The target is a bacterial plasmid stabilization system protein: MQLELSRYIEGDLDDIADYIAQDNPIRAVTFIQDIRTKFFDIQHHPLIYQLRPDIGEDARMATHGSYAILFRIMGEIIRIERVIYGSRDLSGIFKPSKWCAPEQT

The starting binder is a nanobody, numbered sequentially along its chain rather than by an antibody scheme: EVQLVESGGGLVQAGGSLRLFCAASGFAVRDYVMAWLRQAPGKRREWVALIITRRTRAYADSVKDRFTISRDNAKNTVSLQMNSLKPEDTAIYFCARLIGSPNTLWGQGTQVTVSS

Folding the sequences together gives this model.
Amino acid sequence: MQLELSRYIEGDLDDIADYIAQDNPIRAVTFIQDIRTKFFDIQHHPLIYQLRPDIGEDARMATHGSYAILFRIMGEIIRIERVIYGSRDLSGIFKPSKWCAPEQT
Amino acid sequence: EVQLVESGGGLVQAGGSLRLFCAASGFAVRDYVMAWLRQAPGKRREWVALIITRRTRAYADSVKDRFTISRDNAKNTVSLQMNSLKPEDTAIYFCARLIGSPNTLWGQGTQVTVSS
């Protein structure tokens, strides 16, 4: 399967890295590297991660620390849609029509 | 083949400036955490500047406000602008792609010598 990142992922990673690097630049490096490694894990084993129909149709979720990685399977493509702070109930944060990018990237 | 090649080092007077360049081949610099590190004689290698994401940059305290790391995705290069150089900045400077040990890719380094 091929891995694809939505247009929101760069901004999501920027926000995470900015937040952590204020006090701990080396931890920001390792945290971003760990998230990117998780994308690789999702690409190779996408079905082990739970469905989250409360977030959106075909939505699946993985976690790293307190961050949720939201993705979906689109035929032969795994698309990572968001990486968001999500130790809380995520169903109230997104409307179903907004959970994923309207266009691929 | 995956490769990093540093250039731009040399001898400079204290208070002067240099710009280092790192040319990457075999991968896109935009996809990785990129770094400049340095190793002075008799000292451990230390990180100097980081590009963590598209926007996020970080610097060691010893070089903050004097050094600027930047990236040119079209040329697939990373650079380090070094201003207000001090004799203690004398070191071999390395460009690195950080993907976790042991998978860190290093260049061969470029010597920077700052004379008083």

The site is a helical surface of the target, with an acidic stretch (Glu10, Asp14, Asp18), a hydrophobic patch (Pro25, Ile26, Ala28, Val29, Ile32) and a polar edge (Gln33, Arg36). The nanobody's CDR2 loop spans the first two regions, joined on the patch by framework Trp47 and CDR1 Val33, while CDR3 reaches the edge.

Every structure and binding outcome here comes from a structure prediction model, and none is measured. Each variant is compared with the parent, the best design so far, and its substitutions are kept only if it ranks better.

Binder Tyr32, in CDR1, has no lasting contact with the target. What does Y32H do?

Prediction: The variant ranks better and becomes the parent. His32 grazes target Arg36, too faint a contact to explain the gain.

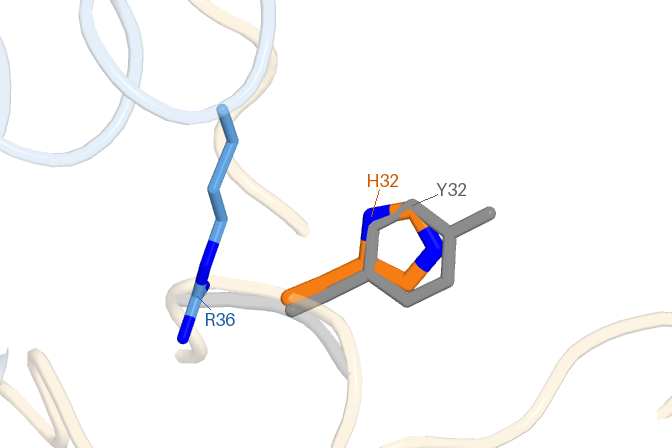
Y32H is shown near target Arg36, with the old side chain gray, the new one orange and the target blue. In every panel, a dashed line is a polar contact in that particular model; a bond that most other predictions lack is treated as absent in the text.

Binder Arg30 has no steady partner, Asp31 brushes target Arg36, Ala58 rests on target Pro25, and the Leu98 backbone hydrogen-bonds to target Gln33. How does R30S/D31N/A58K/L98G fare?

Prediction: It is favored by the calculation, and all four substitutions enter the parent. Lys58 covers target Ala21 as well as Pro25, Ser30 and Asn31 skim target Arg36, and Gly98 only brushes target Gln33. The long lysine chain may bury more surface, but no substitution can be credited alone.

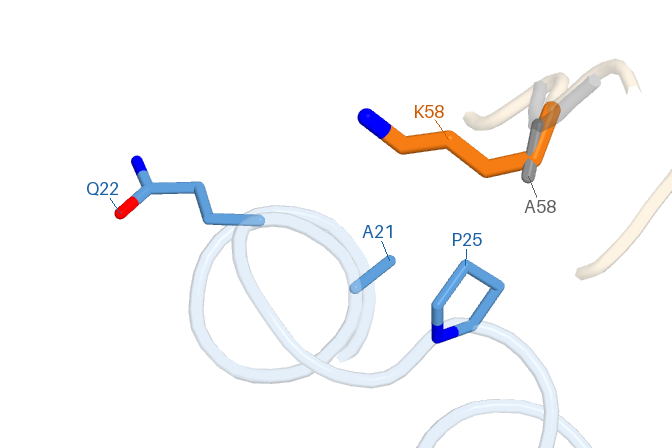
A58K is shown with target Ala21, Gln22 and Pro25.

With binder Gly98 just reaching target Gln33, what comes of adding a side chain through G98N?

Prediction: The ranking is essentially unchanged, so glycine stays. Asn98 lies against target Gln33 and binder Arg55 gains a salt bridge to target Asp14, yet the added contacts bring no clear advantage.

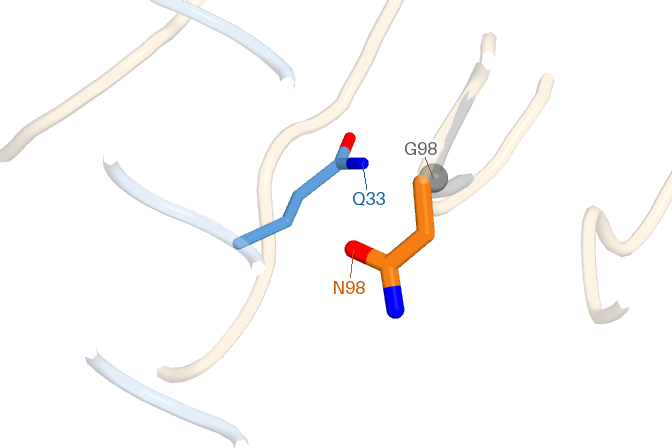
G98N is shown beside target Gln33.

Binder Ile99 hydrogen-bonds to target Gln33 through its backbone. Does I99V, which removes one carbon, matter?

Prediction: It is predicted to weaken binding. Val99 loses the hydrogen bond and only grazes target Val29, Thr30 and Gln33. The larger side chain may help position the CDR3 backbone.

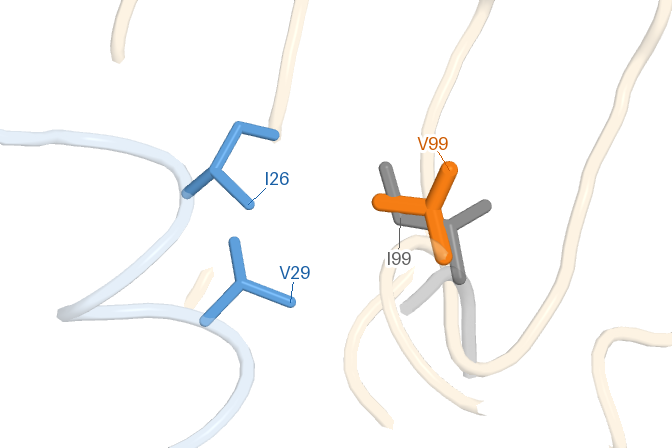
I99V is shown with target Ile26 and Val29.

Binder Ile52, in CDR2, sits among target Ala17, Ala28, Val29 and Ile32. How does this nonpolar cluster receive I52W?

Prediction: The variant ranks far worse. The model cannot place the nanobody with confidence, plausibly because an indole ring is too large for the space that isoleucine fills.

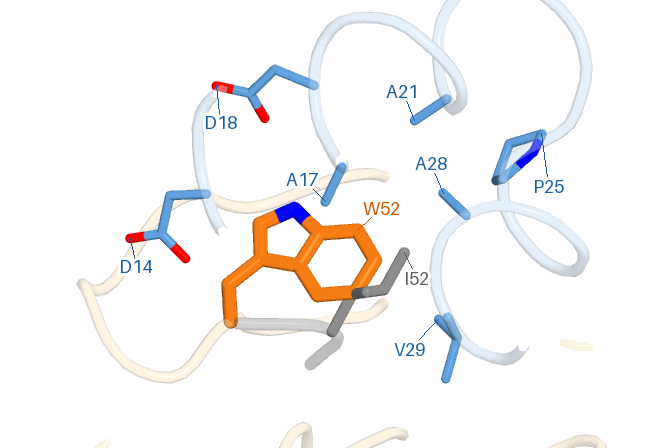
I52W is shown among target residues including Ala17, Ala28 and Val29.

Binder Asn31 and His32 brush target Arg36. In CDR2, Thr53 meets target Leu13 and Ile32 and hydrogen-bonds to Asp14, while Thr56 meets target Ala17 and hydrogen-bonds to Asp18. What follows from N31Q/H32W/T53I/T56H?

Prediction: A large predicted loss follows, with no reliable binding geometry. Both threonine hydroxyls disappear and every side chain grows, so lost bonds or crowding could be responsible.

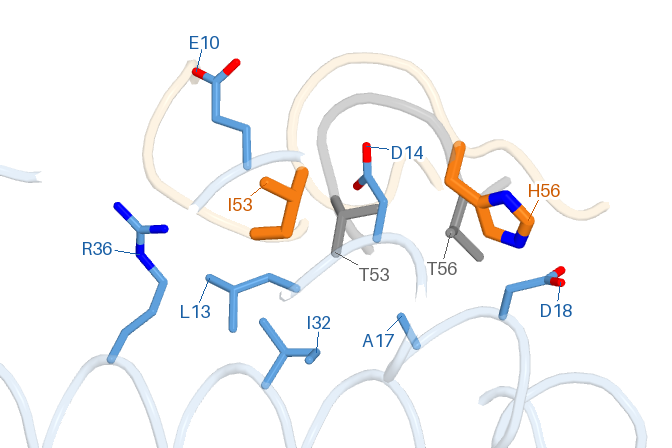
T53I and T56H are shown with target residues including Asp14, Asp18 and Ile32.

What about H32W alone, replacing the binder histidine that skims target Arg36?

Prediction: This is disfavored by the calculation. Trp32 leans on target Gln33, and binder Val33 gains contact with target Ile32 and a backbone hydrogen bond to Gln33. However, binder Arg54 loses its salt bridge to target Asp14, and binder Lys58 leaves target Pro25. A closer fit at CDR1 seems to come at CDR2's expense.

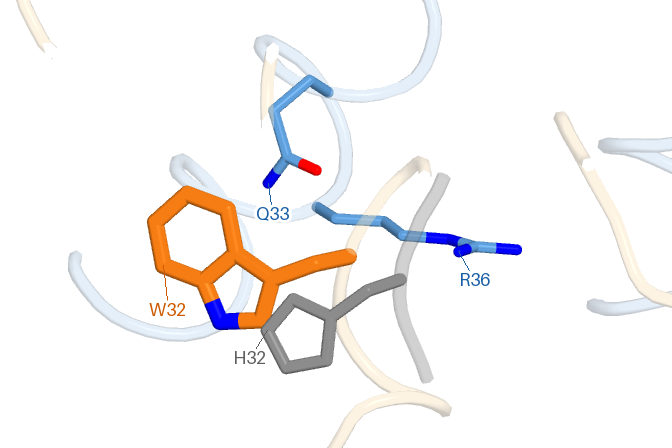
H32W is shown with target Gln33 and Arg36.

Binder Arg54 lies along target Glu10, forms salt bridges with Glu10 and Asp14, and makes a backbone hydrogen bond to Asp14. Where does R54V rank?

Prediction: It ranks worse. Val54 keeps the Glu10 contact and the backbone bond, but the salt bridges go, as does the bond from binder Thr56 to target Asp18. Losing a positive charge beside these carboxylates is a likely cause.

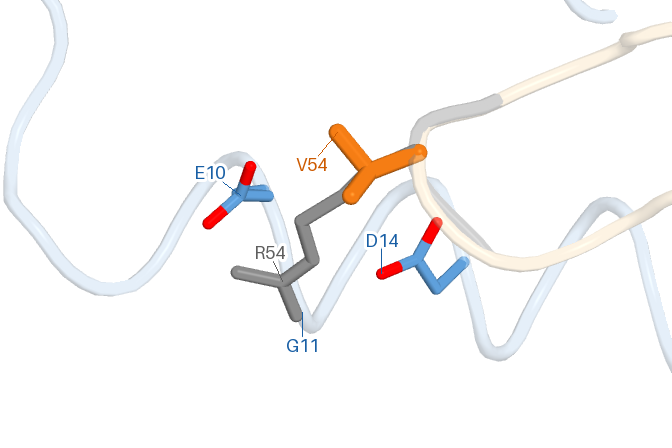
R54V is shown with target Glu10, Gly11 and Asp14.

Binder Ile52 occupies the hydrophobic patch, Thr56 bonds to target Asp18, and Gly98 and Ile99 meet target Gln33. What does I52L/T56R/G98D/I99S bring?

Prediction: The variant is expected to be a much weaker binder. No dependable complex emerges, so contacts cannot tell us whether the CDR2 or CDR3 changes matter more.

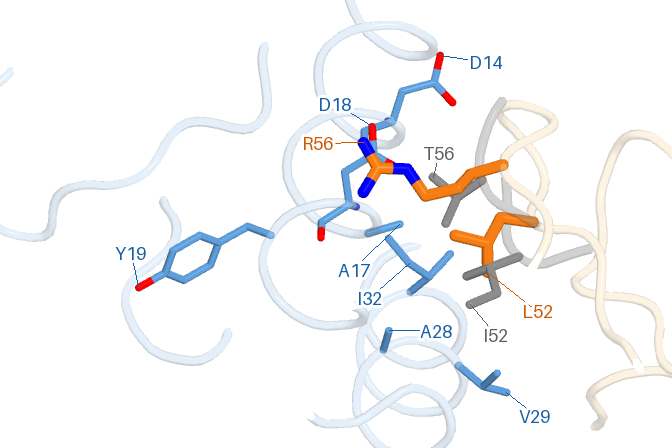
I52L and T56R are laid onto the parent's pose, near target Asp18, Val29 and Ile32.

Binder Leu50 rests on target Pro25 and Val29, Arg54 pairs with target Glu10 and Asp14, and Ser30 and Gly98 skim the polar edge. How does S30G/L50W/R54Y/G98D compare?

Prediction: It is strongly disfavored by the calculation, and its placement is uncertain. Bulk at position 50 and lost charge at 54 are both plausible causes.

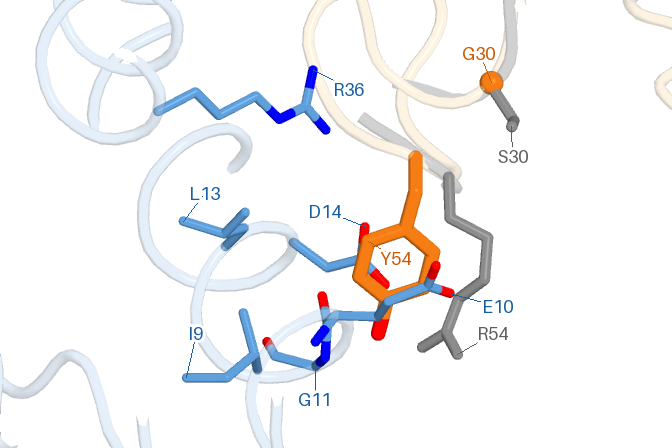
R54Y and S30G are overlaid on the parent's pose, near target Glu10, Asp14 and Arg36.

Binder Arg55 contacts target Asp14 and bonds to it through the backbone, Thr56 bonds to target Asp18, Lys58 covers target Ala21 and Pro25, and Gly98 grazes target Gln33. What happens with R55H/T56A/K58I/G98P?

Prediction: Binding is predicted to weaken sharply, and the model settles on no trustworthy arrangement. Removing positive charges and a hydroxyl may suit the acidic surface poorly, and proline may distort CDR3.

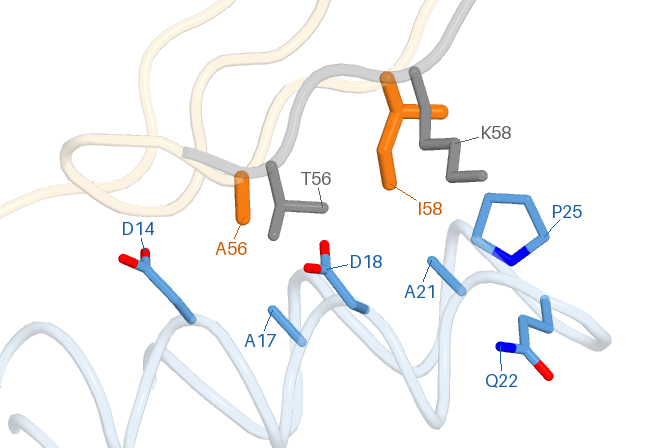
T56A and K58I are shown with target residues including Asp18, Ala21 and Pro25.

Binder Gly98 makes only glancing contact with target Gln33. What is the effect of G98I?

Prediction: The predicted loss is large, with no convincing bound position. Since asparagine is tolerated here, the difficulty may be isoleucine's branching close to the backbone.

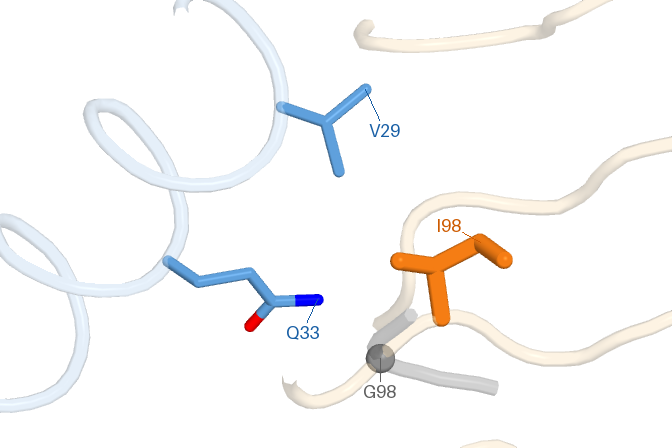
G98I is shown with target Val29 and Gln33.

Binder Thr56 sits against target Ala17 and Asp18, hydrogen-bonding to the latter. How does another polar side chain do, in T56N?

Prediction: It ranks far worse. Asn56 keeps the hydrogen bond and the Ala17 contact, and binder Arg54 gains a backbone bond to target Glu10. But the close packing against Asp18 goes, and binder Lys58 loses target Pro25, suggesting that threonine's shape matters beyond its ability to bond.

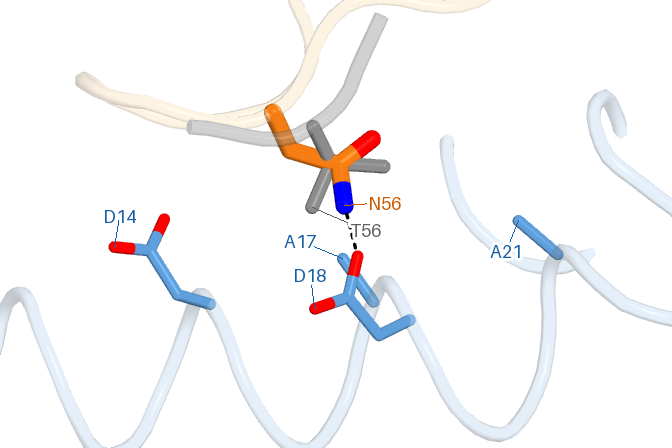
T56N is shown with target Asp14, Ala17, Asp18 and Ala21.

Binder Asn31 brushes target Arg36, Thr53 hydrogen-bonds to target Asp14, Arg54 pairs with target Glu10 and Asp14, and the Ile99 backbone bonds to target Gln33. What is the net result of N31I/T53V/R54H/I99L?

Prediction: It ranks about level, and the parent stays. Val53 keeps threonine's packing without its hydrogen bond, His54 lacks the salt bridges, and Leu99 retains the backbone bond. New interactions may compensate: the binder's Ile31 backbone bonds to target Arg36, while its Arg55 gains a salt bridge and its Thr56 gains hydrogen bonds to target Asp14.

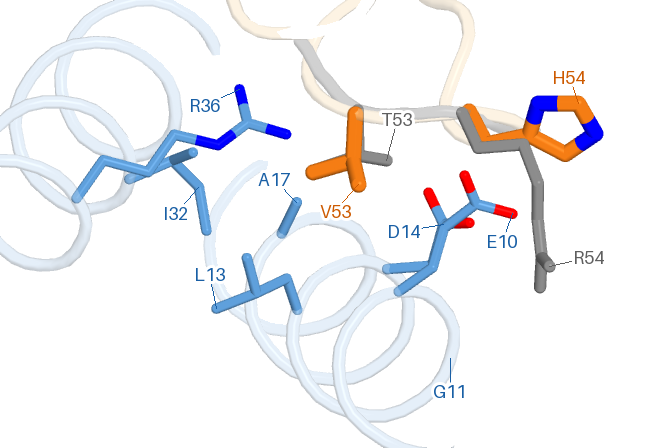
T53V and R54H are shown with target residues including Glu10, Leu13 and Asp14.

Binder Val33 touches target Val29 and Gln33, Thr53 and Arg55 engage target Asp14, and Ile99 bonds to target Gln33. Where does V33N/T53Y/R55I/I99Y lead?

Prediction: It leads to a large predicted loss, and the nanobody shifts. Asn33 bonds to the target's Val29 backbone, Tyr53 stretches from target Glu10 to Arg36, Ile55 touches target Asp14, and Tyr99 meets target Ile26. Binder Leu50, Ile52 and Thr56 lose their respective holds on target Val29, Ile32 and Asp18. The new rings may push CDR2 out of register.

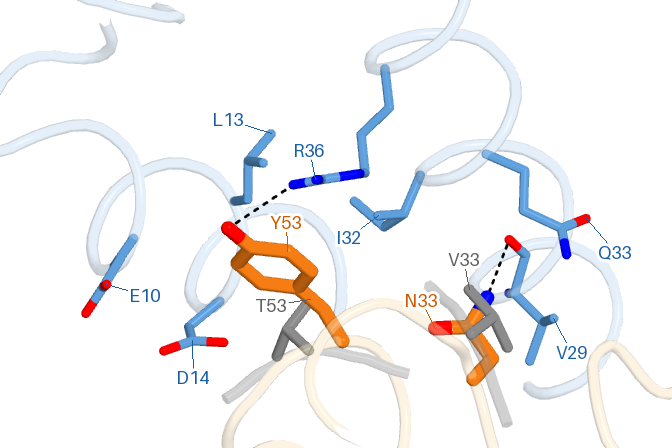
T53Y and V33N are shown with target residues including Glu10, Val29 and Arg36.

Binder Leu50 and Ile52 cover the hydrophobic patch, while Thr53 and Arg54 engage target Asp14. What should we expect of L50N/I52R/T53S/R54N?

Prediction: A far weaker binder is expected, with no reliably modelled complex. Burying polar and charged groups against nonpolar surface is probably costly, although the other changes may contribute.

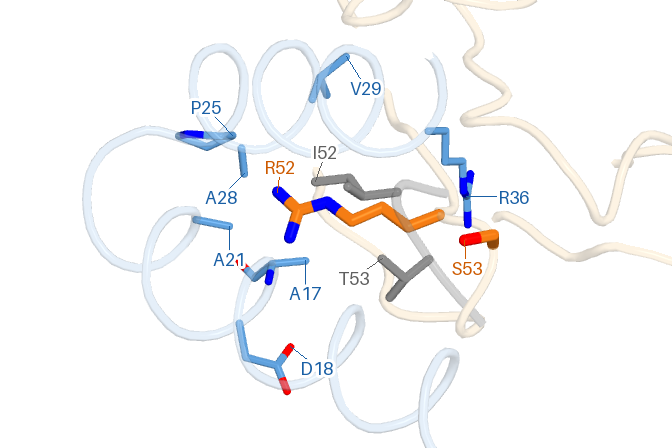
I52R and T53S are placed on the parent's pose, near target Ala17, Ala28 and Val29.

Binder Arg54 reaches target Glu10 and Asp14 with its side chain, and Asp14 with its backbone too. How does R54G fare?

Prediction: The calculation strongly disfavors it. Gly54 keeps only the backbone bond, and a new salt bridge from binder Arg55 to target Asp14 does not make up the difference. Unlike valine, glycine offers no packing against Glu10, and it may also loosen the loop.

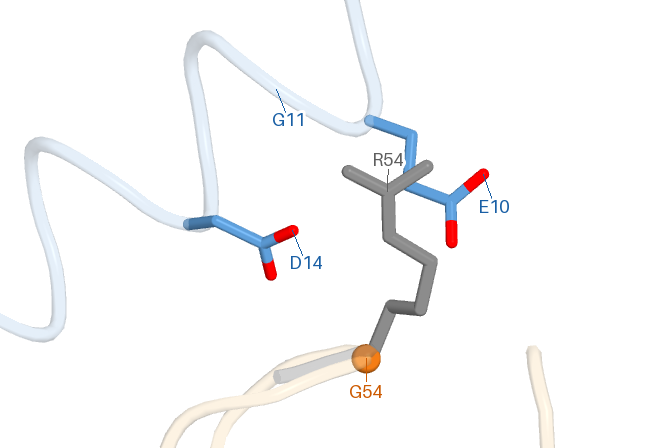
R54G is shown with target Glu10, Gly11 and Asp14.

What if an aromatic ring replaces that same salt-bridging arginine, in R54Y?

Prediction: The variant ranks far worse. Tyr54 retains contact with target Glu10 and the backbone bond to Asp14, and binder Ile99 picks up target Ile26. The missing charge probably matters, but the contacts do not explain why tyrosine costs more than valine.

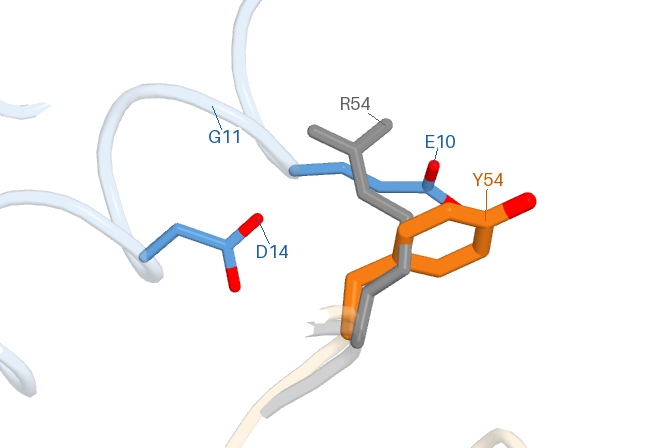
R54Y is shown beside target Glu10, Gly11 and Asp14.

Binder Leu50 lies against target Pro25 and Val29. Does exchanging it for its isomer, in L50I, make a difference?

Prediction: It is predicted to weaken binding greatly, leaving the nanobody's position uncertain. Size and hydrophobicity hardly change, so the shifted branch point is the likely reason.

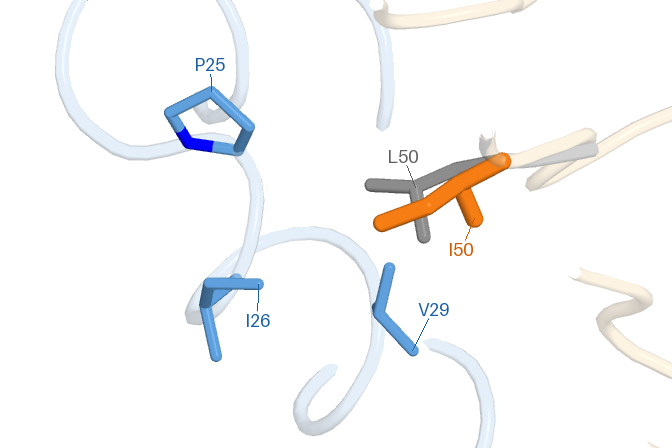
L50I is shown with target Pro25, Ile26 and Val29.

The best design overall carries R30S/D31N/Y32H/A58K/L98G, ranks far better than the start and has a confidently predicted interface: EVQLVESGGGLVQAGGSLRLFCAASGFAVSNHVMAWLRQAPGKRREWVALIITRRTRKYADSVKDRFTISRDNAKNTVSLQMNSLKPEDTAIYFCARGIGSPNTLWGQGTQVTVSS

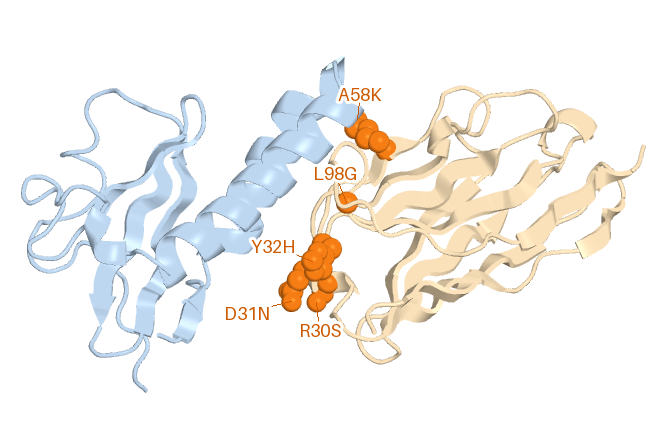
The final complex is shown with the target pale blue, the binder pale orange and the substituted side chains as orange spheres.

What, then, does this target want? The predictions favor an interface carried by CDR2. The hydrophobic patch is covered by binder Leu50 and Ile52, flanked by Val33 and Trp47, and shape appears to count as much as hydrophobicity. At the acidic stretch, the favored binder residues are a positive Arg54, a compact hydrogen-bonding Thr56 and a small residue at 53, with the Arg55 backbone also bonding to target Asp14. Valine at 53 and histidine at 54 are tolerated in one combination that adds other bonds.

Around this core, the calculation favors binder His32 over tyrosine or tryptophan, and Lys58 across target Ala21 and Pro25, in company with Ser30, Asn31 and Gly98. Asparagine also serves at 98, and isoleucine, or perhaps leucine, at 99 preserves the backbone bond to target Gln33. The predictions argue against isoleucine at binder positions 50 and 98, tryptophan at 52, asparagine at 56, an uncompensated loss of charge at 54, and new contacts at the edge that disturb the fit of CDR2.